Biochemist: The site on our target, a response regulator transcription factor from an Anaerolineae bacterium, mixes greasy helical surface with charged side chains and polar loops. How does a minibinder satisfy all of these?

Target: MTNSPVIRVMIVDDHPQVRRGLGVFLELWDDFLFVGEADNGEKAVALVEELQPHVILMDLVMPVMDGVTATRIIRHNYPNVQIVVLTSTIDIEVIQEALDAGAKTYMLKNVTIDTMAKTIRSAASD

Starting binder: KKKKNLFYIFNEVVKEIAEEFKDDKSFIKISKKFKKKGGNDPSDIKEIIEELMDKLIDYFKEIRKKKKKKSKFSPKKLIKLIEKAQQLYFLFI

This is the structural model for those sequences.
Amino acid sequence: MTNSPVIRVMIVDDHPQVRRGLGVFLELWDDFLFVGEADNGEKAVALVEELQPHVILMDLVMPVMDGVTATRIIRHNYPNVQIVVLTSTIDIEVIQEALDAGAKTYMLKNVTIDTMAKTIRSAASD
Amino acid sequence: KKKKNLFYIFNEVVKEIAEEFKDDKSFIKISKKFKKKGGNDPSDIKEIIEELMDKLIDYFKEIRKKKKKKSKFSPKKLIKLIEKAQQLYFLFI
Repeated sequence: MTNSPVIRVMIVDDHPQVRRGLGVFLELWDDFLFVGEADNGEKAVALVEELQPHVILMDLVMPVMDGVTATRIIRHNYPNVQIVVLTSTIDIEVIQEALDAGAKTYMLKNVTIDTMAKTIRSAASD
Repeated sequence: KKKKNLFYIFNEVVKEIAEEFKDDKSFIKISKKFKKKGGNDPSDIKEIIEELMDKLIDYFKEIRKKKKKKSKFSPKKLIKLIEKAQQLYFLFI
């Protein structure tokens, strides 16, 4: 049985320390591959074709292009890419807007690394 | 009131790290900066947390590459410290 990384994960967040921390956490599991990152939605949209992510961890509040807008564009152009929204608080209206834009689900930024892994796996599978 | 709770939690993290890294020059420097800046100012705490996260992540990567053969921390311990620091960081951003 091979344990090759099979879930390609991209991180989109405007805080470098968040991206660095999440990247380290992804390295803990053999079934994740950290394929790249962006610090705003516009760069995320531009990188999807090159990086070929299965799952994007998408922050909502970012400069240049926010996460809802990026989600809508990516889901329209790349329907096989799943998006998990990262949020600091439960704002039902903003979360619902992201889900309406095509995000698969959401999670709080302060969840445990085990919960994050479970959420990514769930999003990658139908 | 919310800031006071974060300061207490931050001090617990720093205290745990200081004991484990008491002979490490990089972490001694971070501890001195925290004491000098007076950890009561939220903007100072955010900056110090950023530095702490960078140092912990760099140290974790060095251990994984076997650049630190005499590490006092297991990889699992370092990951838990990074997780704590990041969870605290989320409260400032």

Structural biologist: It approaches with its third and fourth helices. Every structure and binding change here is a computational prediction, not an observation.

Biochemist: Does the binder mutation glutamine 87 to tyrosine count as a gain of binding?

Structural biologist: No, predicted binding falls sharply. Gln87, on helix four, hydrogen-bonds to the backbone of target Asn110. Tyrosine probably cannot reproduce that geometry, and no reliable complex emerges.

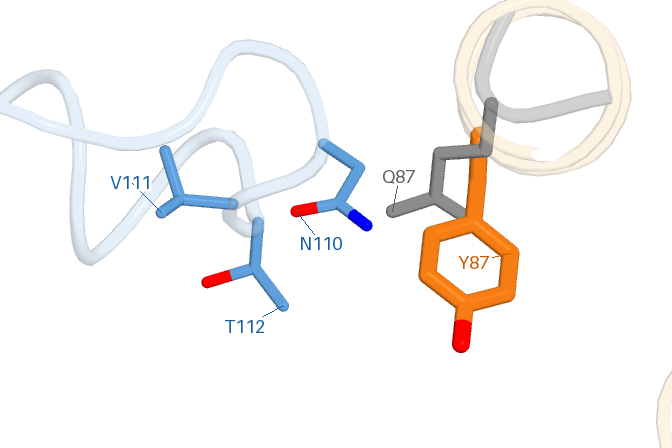
Glutamine 87 to tyrosine near target Asn110, Val111 and Thr112, with the old side chain gray, the new orange and target residues blue. In every panel, a dashed line is a polar contact in that particular model; some don't hold up in repeat predictions, and the text doesn't count them.

Biochemist: Is arginine 64 to tyrosine, with phenylalanine 90 to histidine, a gain or a loss?

Structural biologist: Seemingly a heavy predicted loss, with the placement uncertain. Arg64, on helix three, pairs with target Glu27, while Phe90 contacts target Val18, Lys109 and Asn110. Losing the salt bridge may matter, but neither mutation is isolated.

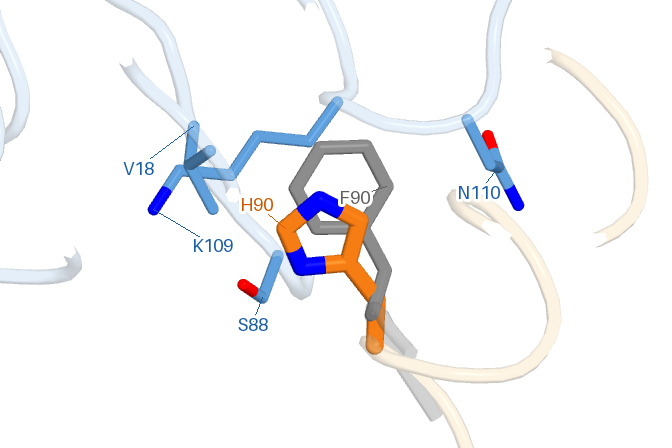
Phenylalanine 90 to histidine near target Val18, Lys109 and Asn110.

Biochemist: Do isoleucine 82 to alanine, glutamate 83 to leucine, glutamine 86 to alanine and phenylalanine 90 to tyrosine help or harm?

Structural biologist: They harm predicted binding badly, leaving no trustworthy arrangement. Ile82, Glu83 and Gln86, along helix four, all touch target Phe25, so the alanines may leave its ring poorly covered.

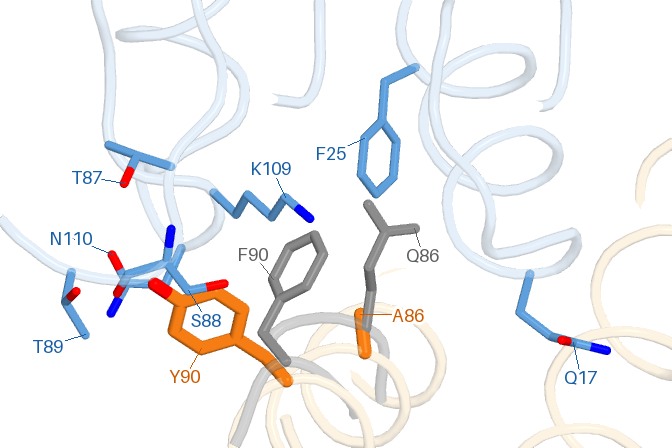
Phenylalanine 90 to tyrosine and glutamine 86 to alanine, overlaid on the earlier pose near target Phe25 and Lys109.

Biochemist: Is glutamate 50 to alanine an upgrade?

Structural biologist: No, a steep predicted downgrade, with no dependable docking. Glu50, on helix three, rests against target Gln17, which a methyl group presumably cannot reach.

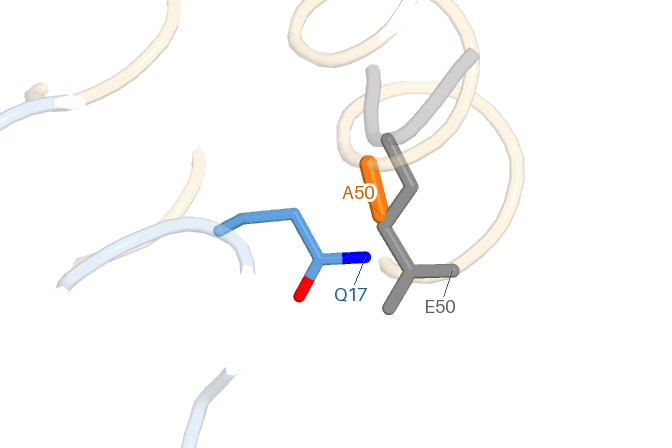
Glutamate 50 to alanine beside target Gln17.

Biochemist: Do glutamate 50 to asparagine, phenylalanine 60 to tyrosine, glutamate 83 to tyrosine and tyrosine 89 to isoleucine weaken the interaction?

Structural biologist: Yes, greatly, in the model. The original residues touch target Gln17, Val18, Val24, Phe25 and Ile113. The new placement is unresolved, and I cannot apportion blame.

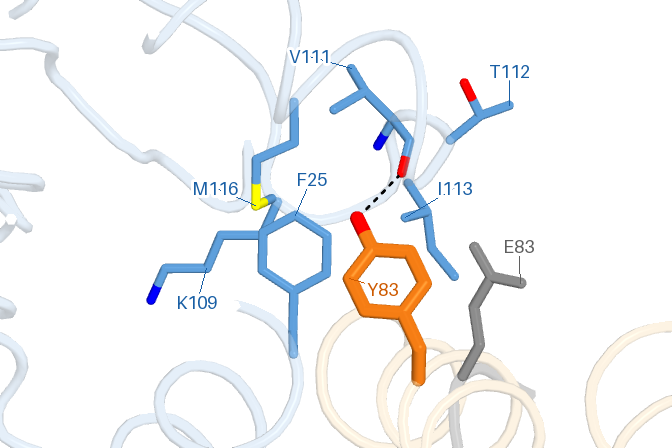
Glutamate 83 to tyrosine near target Phe25 and Ile113.

Biochemist: Is there a gain from isoleucine 28 to valine, isoleucine 79 to valine, tyrosine 89 to histidine and phenylalanine 90 to glycine?

Structural biologist: No, predicted binding is about neutral, so we keep the starting design. Position 28 makes no lasting contact, and Val79 still meets target Leu28. His89 trades target Gln17 and Val18 for His15, while Gly90 only grazes target Ser88. Gains and losses could be cancelling.

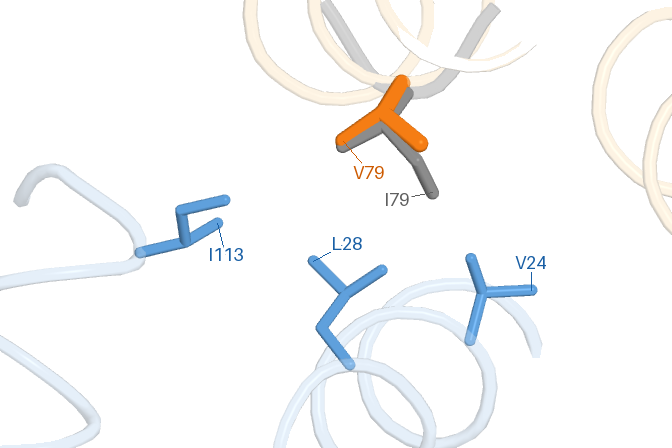
Isoleucine 79 to valine near target Val24, Leu28 and Ile113.

Biochemist: Gain or loss for methionine 53 to arginine?

Structural biologist: Seemingly a large loss, with no convincing modelled complex. Met53 lies against target Gln17; a charged group may be hard to bury there.

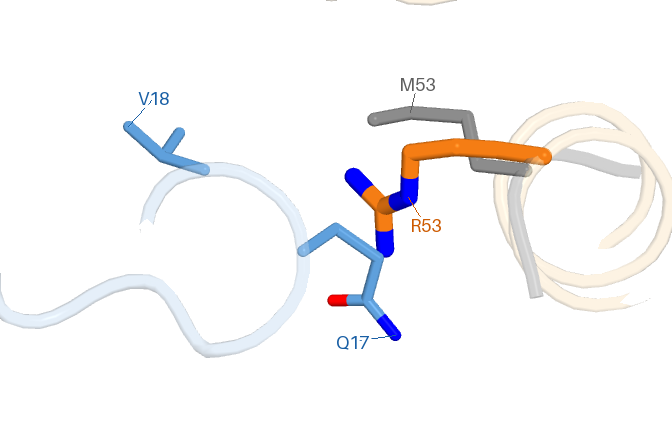
Methionine 53 to arginine, overlaid on the earlier pose near target Gln17 and Val18.

Biochemist: Does phenylalanine 60 to tryptophan, with glutamate 83 to isoleucine, help or harm?

Structural biologist: It harms predicted binding severely, and the docking becomes doubtful. Tryptophan might crowd target Val24, where Phe60 sits, and isoleucine cannot make Glu83's hydrogen bond to the target's Ile113 backbone.

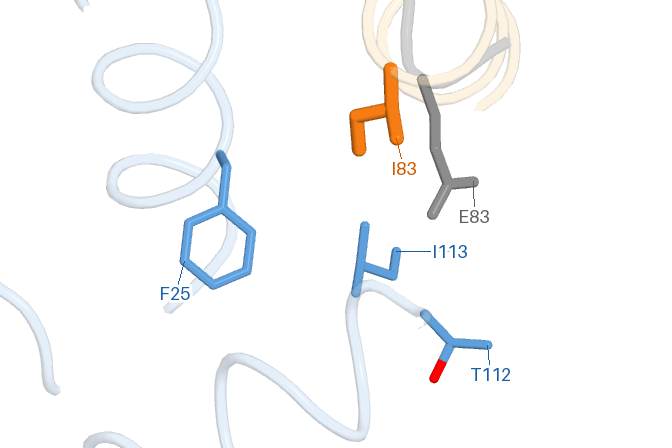
Glutamate 83 to isoleucine near target Phe25 and Ile113.

Biochemist: Is glutamate 50 to asparagine alone an upgrade?

Structural biologist: No, a major predicted downgrade, again without a settled arrangement. Like alanine, asparagine is shorter and uncharged, suggesting that glutamate's reach or charge matters beside target Gln17.

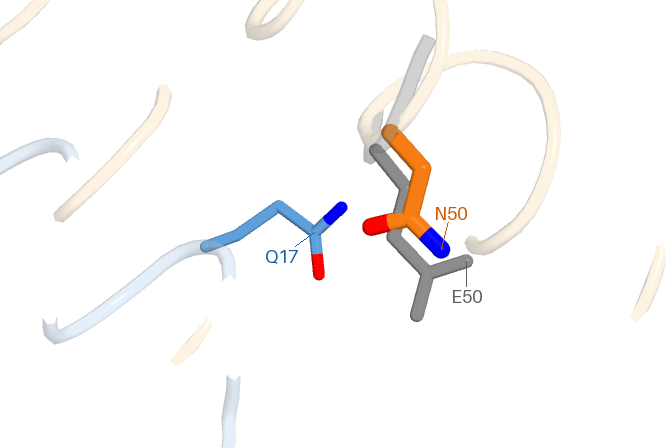
Glutamate 50 to asparagine, overlaid on the earlier pose beside target Gln17.

Biochemist: Does phenylalanine 90 to alanine weaken the interaction?

Structural biologist: No, the predicted interaction tightens, and this becomes the working design. Ala90 gives up target Val18 but keeps Lys109 and Asn110. Perhaps the ring is too bulky beside that loop, whereas a methyl preserves contact that glycine lacks.

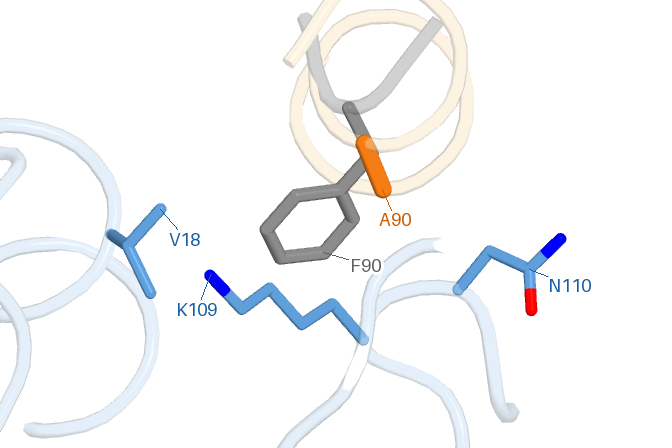
Phenylalanine 90 to alanine near target Val18, Lys109 and Asn110.

Biochemist: Does isoleucine 9 to lysine gain binding?

Structural biologist: No, the prediction is essentially neutral, and Ile9 stays. Neither residue at this first-helix position steadily touches the target.

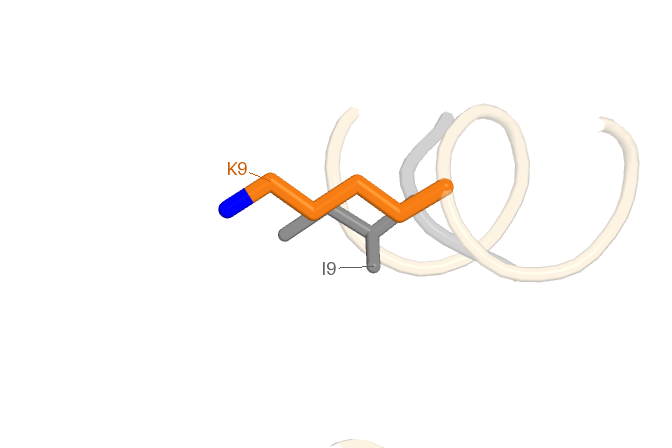
Isoleucine 9 to lysine, with no target residue close enough to draw.

Biochemist: Are glutamate 50 to methionine, aspartate 54 to arginine, phenylalanine 60 to tyrosine and leucine 91 to glutamate together a gain or a loss?

Structural biologist: Seemingly a severe predicted loss, with no credible placement. Asp54 hydrogen-bonds to target Gln17 and pairs with target Arg20, which arginine would repel. But Glu50 also goes, and Leu91 brushes target Asn110, so the cause is uncertain.

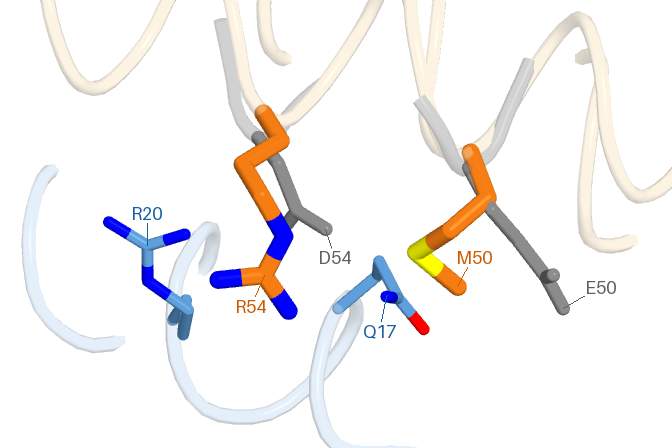
Aspartate 54 to arginine and glutamate 50 to methionine, overlaid on the earlier pose near target Gln17 and Arg20.

Biochemist: Does phenylalanine 73 to glutamate, with glutamine 86 to phenylalanine, help or harm?

Structural biologist: It helps predicted binding, and both join the working design. Gln86 meets only target Phe25, whereas Phe86 also covers Val18, Gly21 and Leu22; that glycine plausibly leaves room for a ring. Position 73, in a loop, makes no persistent contact, though its contribution is not separated.

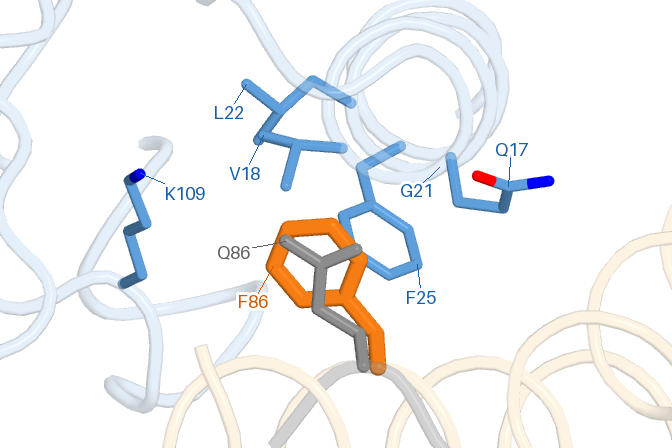
Glutamine 86 to phenylalanine near target Val18, Gly21, Leu22 and Phe25.

Biochemist: Is aspartate 58 to tryptophan, with tyrosine 89 to glutamate, an upgrade?

Structural biologist: No, a large predicted downgrade. Trp58 forfeits the salt bridge to target Arg20. Glu89 forms its own but loses target Val18, while target Gln17 loses its packing with binder Glu50 and Met53 and its hydrogen bond to Asp54. The replacement bridge apparently cannot compensate.

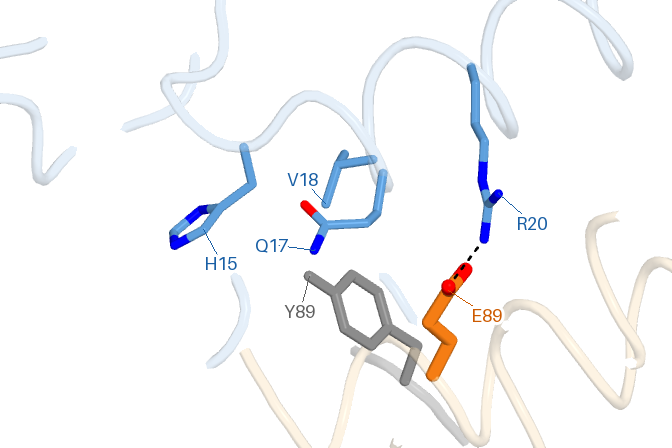
Tyrosine 89 to glutamate near target Gln17, Val18 and Arg20.

Biochemist: Does phenylalanine 86 to isoleucine weaken the interaction?

Structural biologist: Yes, the model weakens it greatly. Ile86 retains target Gly21 and Phe25 but misses Val18 and Leu22. Greasiness alone seems insufficient without the ring's breadth.

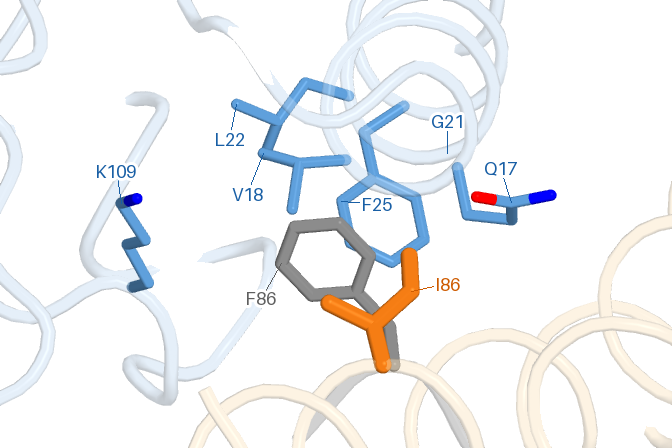
Phenylalanine 86 to isoleucine near target Val18, Gly21, Leu22 and Phe25.

Biochemist: Is glutamate 83 to asparagine, with isoleucine 93 to asparagine, a gain-of-binding candidate?

Structural biologist: No, it loses much predicted binding, and its position is unclear. Asn83 may fall short of the target's Ile113 backbone, while the binder's terminal Ile93 loses its nonpolar surface against target His15.

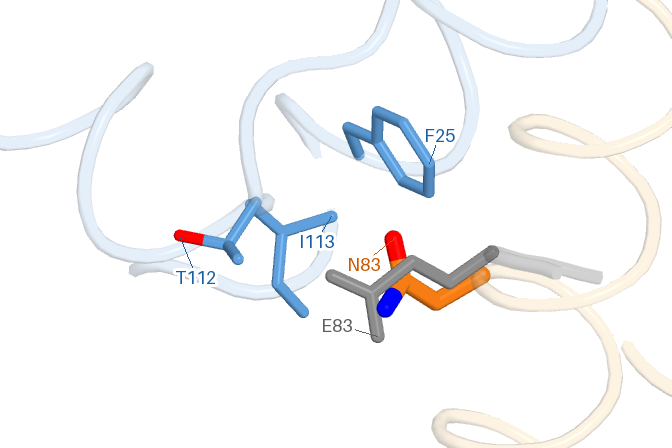
Glutamate 83 to asparagine near target Thr112 and Ile113.

Biochemist: Gain or loss for isoleucine 79 to methionine with isoleucine 93 to tyrosine?

Structural biologist: Seemingly a big predicted loss. Met79 adds target Val24 and Phe25 to Leu28, and Tyr93 keeps target His15 while gaining a backbone hydrogen bond to Ser88. These contacts do not explain the result.

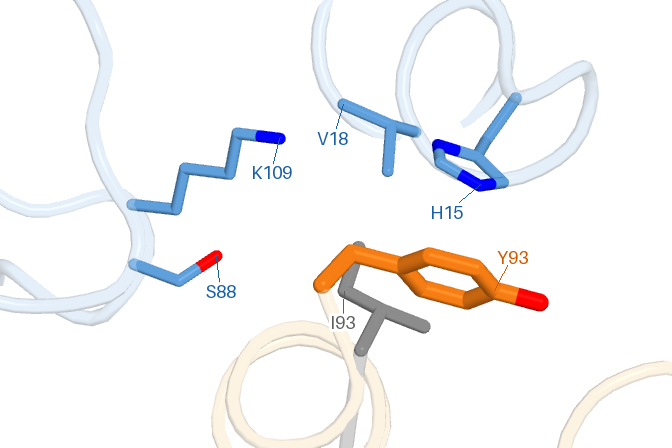
Isoleucine 93 to tyrosine near target His15 and Ser88.

Biochemist: Do serine 31 to tyrosine, lysine 55 to glutamine, phenylalanine 60 to tyrosine and lysine 61 to tyrosine help or harm?

Structural biologist: They help predicted binding, and all are kept. Tyr60 holds target Val24, loses Leu28 and hydrogen-bonds to Glu27. Tyr61 replaces a positive charge near target Arg20 with packing against Val24. Positions 31 and 55 make no steady contact. Relieved repulsion may contribute, but no mutation earns individual credit, and Tyr60 also appears in losing candidates.

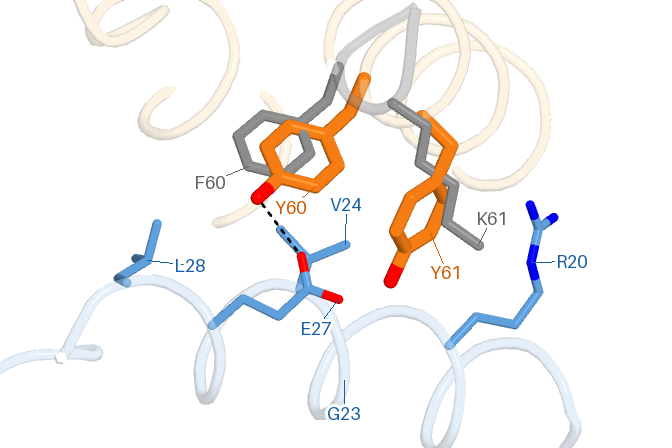
Phenylalanine 60 to tyrosine and lysine 61 to tyrosine near target Arg20, Val24 and Glu27.

Biochemist: Which design is best overall?

Structural biologist: That last candidate, which has a confidently modelled interface and far better predicted binding than the start: KKKKNLFYIFNEVVKEIAEEFKDDKSFIKIYKKFKKKGGNDPSDIKEIIEELMDQLIDYYYEIRKKKKKKSKESPKKLIKLIEKAFQLYALFI

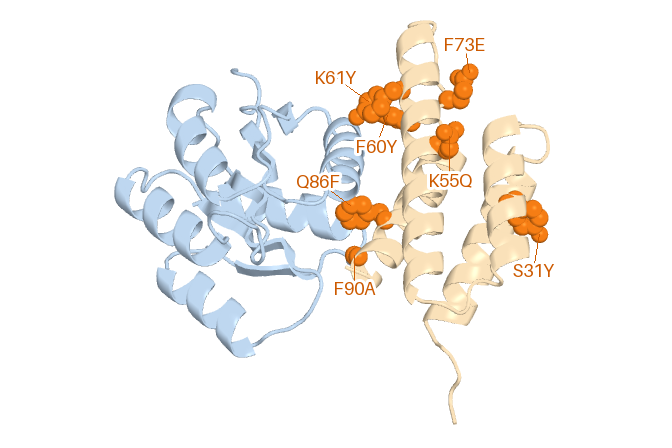
The final complex, with the target pale blue, the binder pale orange and side chains differing from the start as orange spheres.

Biochemist: So what does this target want?

Structural biologist: The predictions favor a broad aromatic ring at binder position 86, over the target's Val18 to Phe25 patch, and a small alanine at 90, beside target Lys109 and Asn110. They favor keeping Glu50 and Met53 against target Gln17, and Gln87 at the target's Asn110 backbone.

With support only from combined mutations, they also favor binder aspartates at 54 and 58 facing target Arg20, Arg64 facing Glu27, Glu83 at the Ile113 backbone, and tyrosines at 60 and 61 over Val24. They argue against shortening 50, putting arginine at 53, enlarging 87 to tyrosine, shrinking 86 to isoleucine, and probably against positive charge near target Arg20.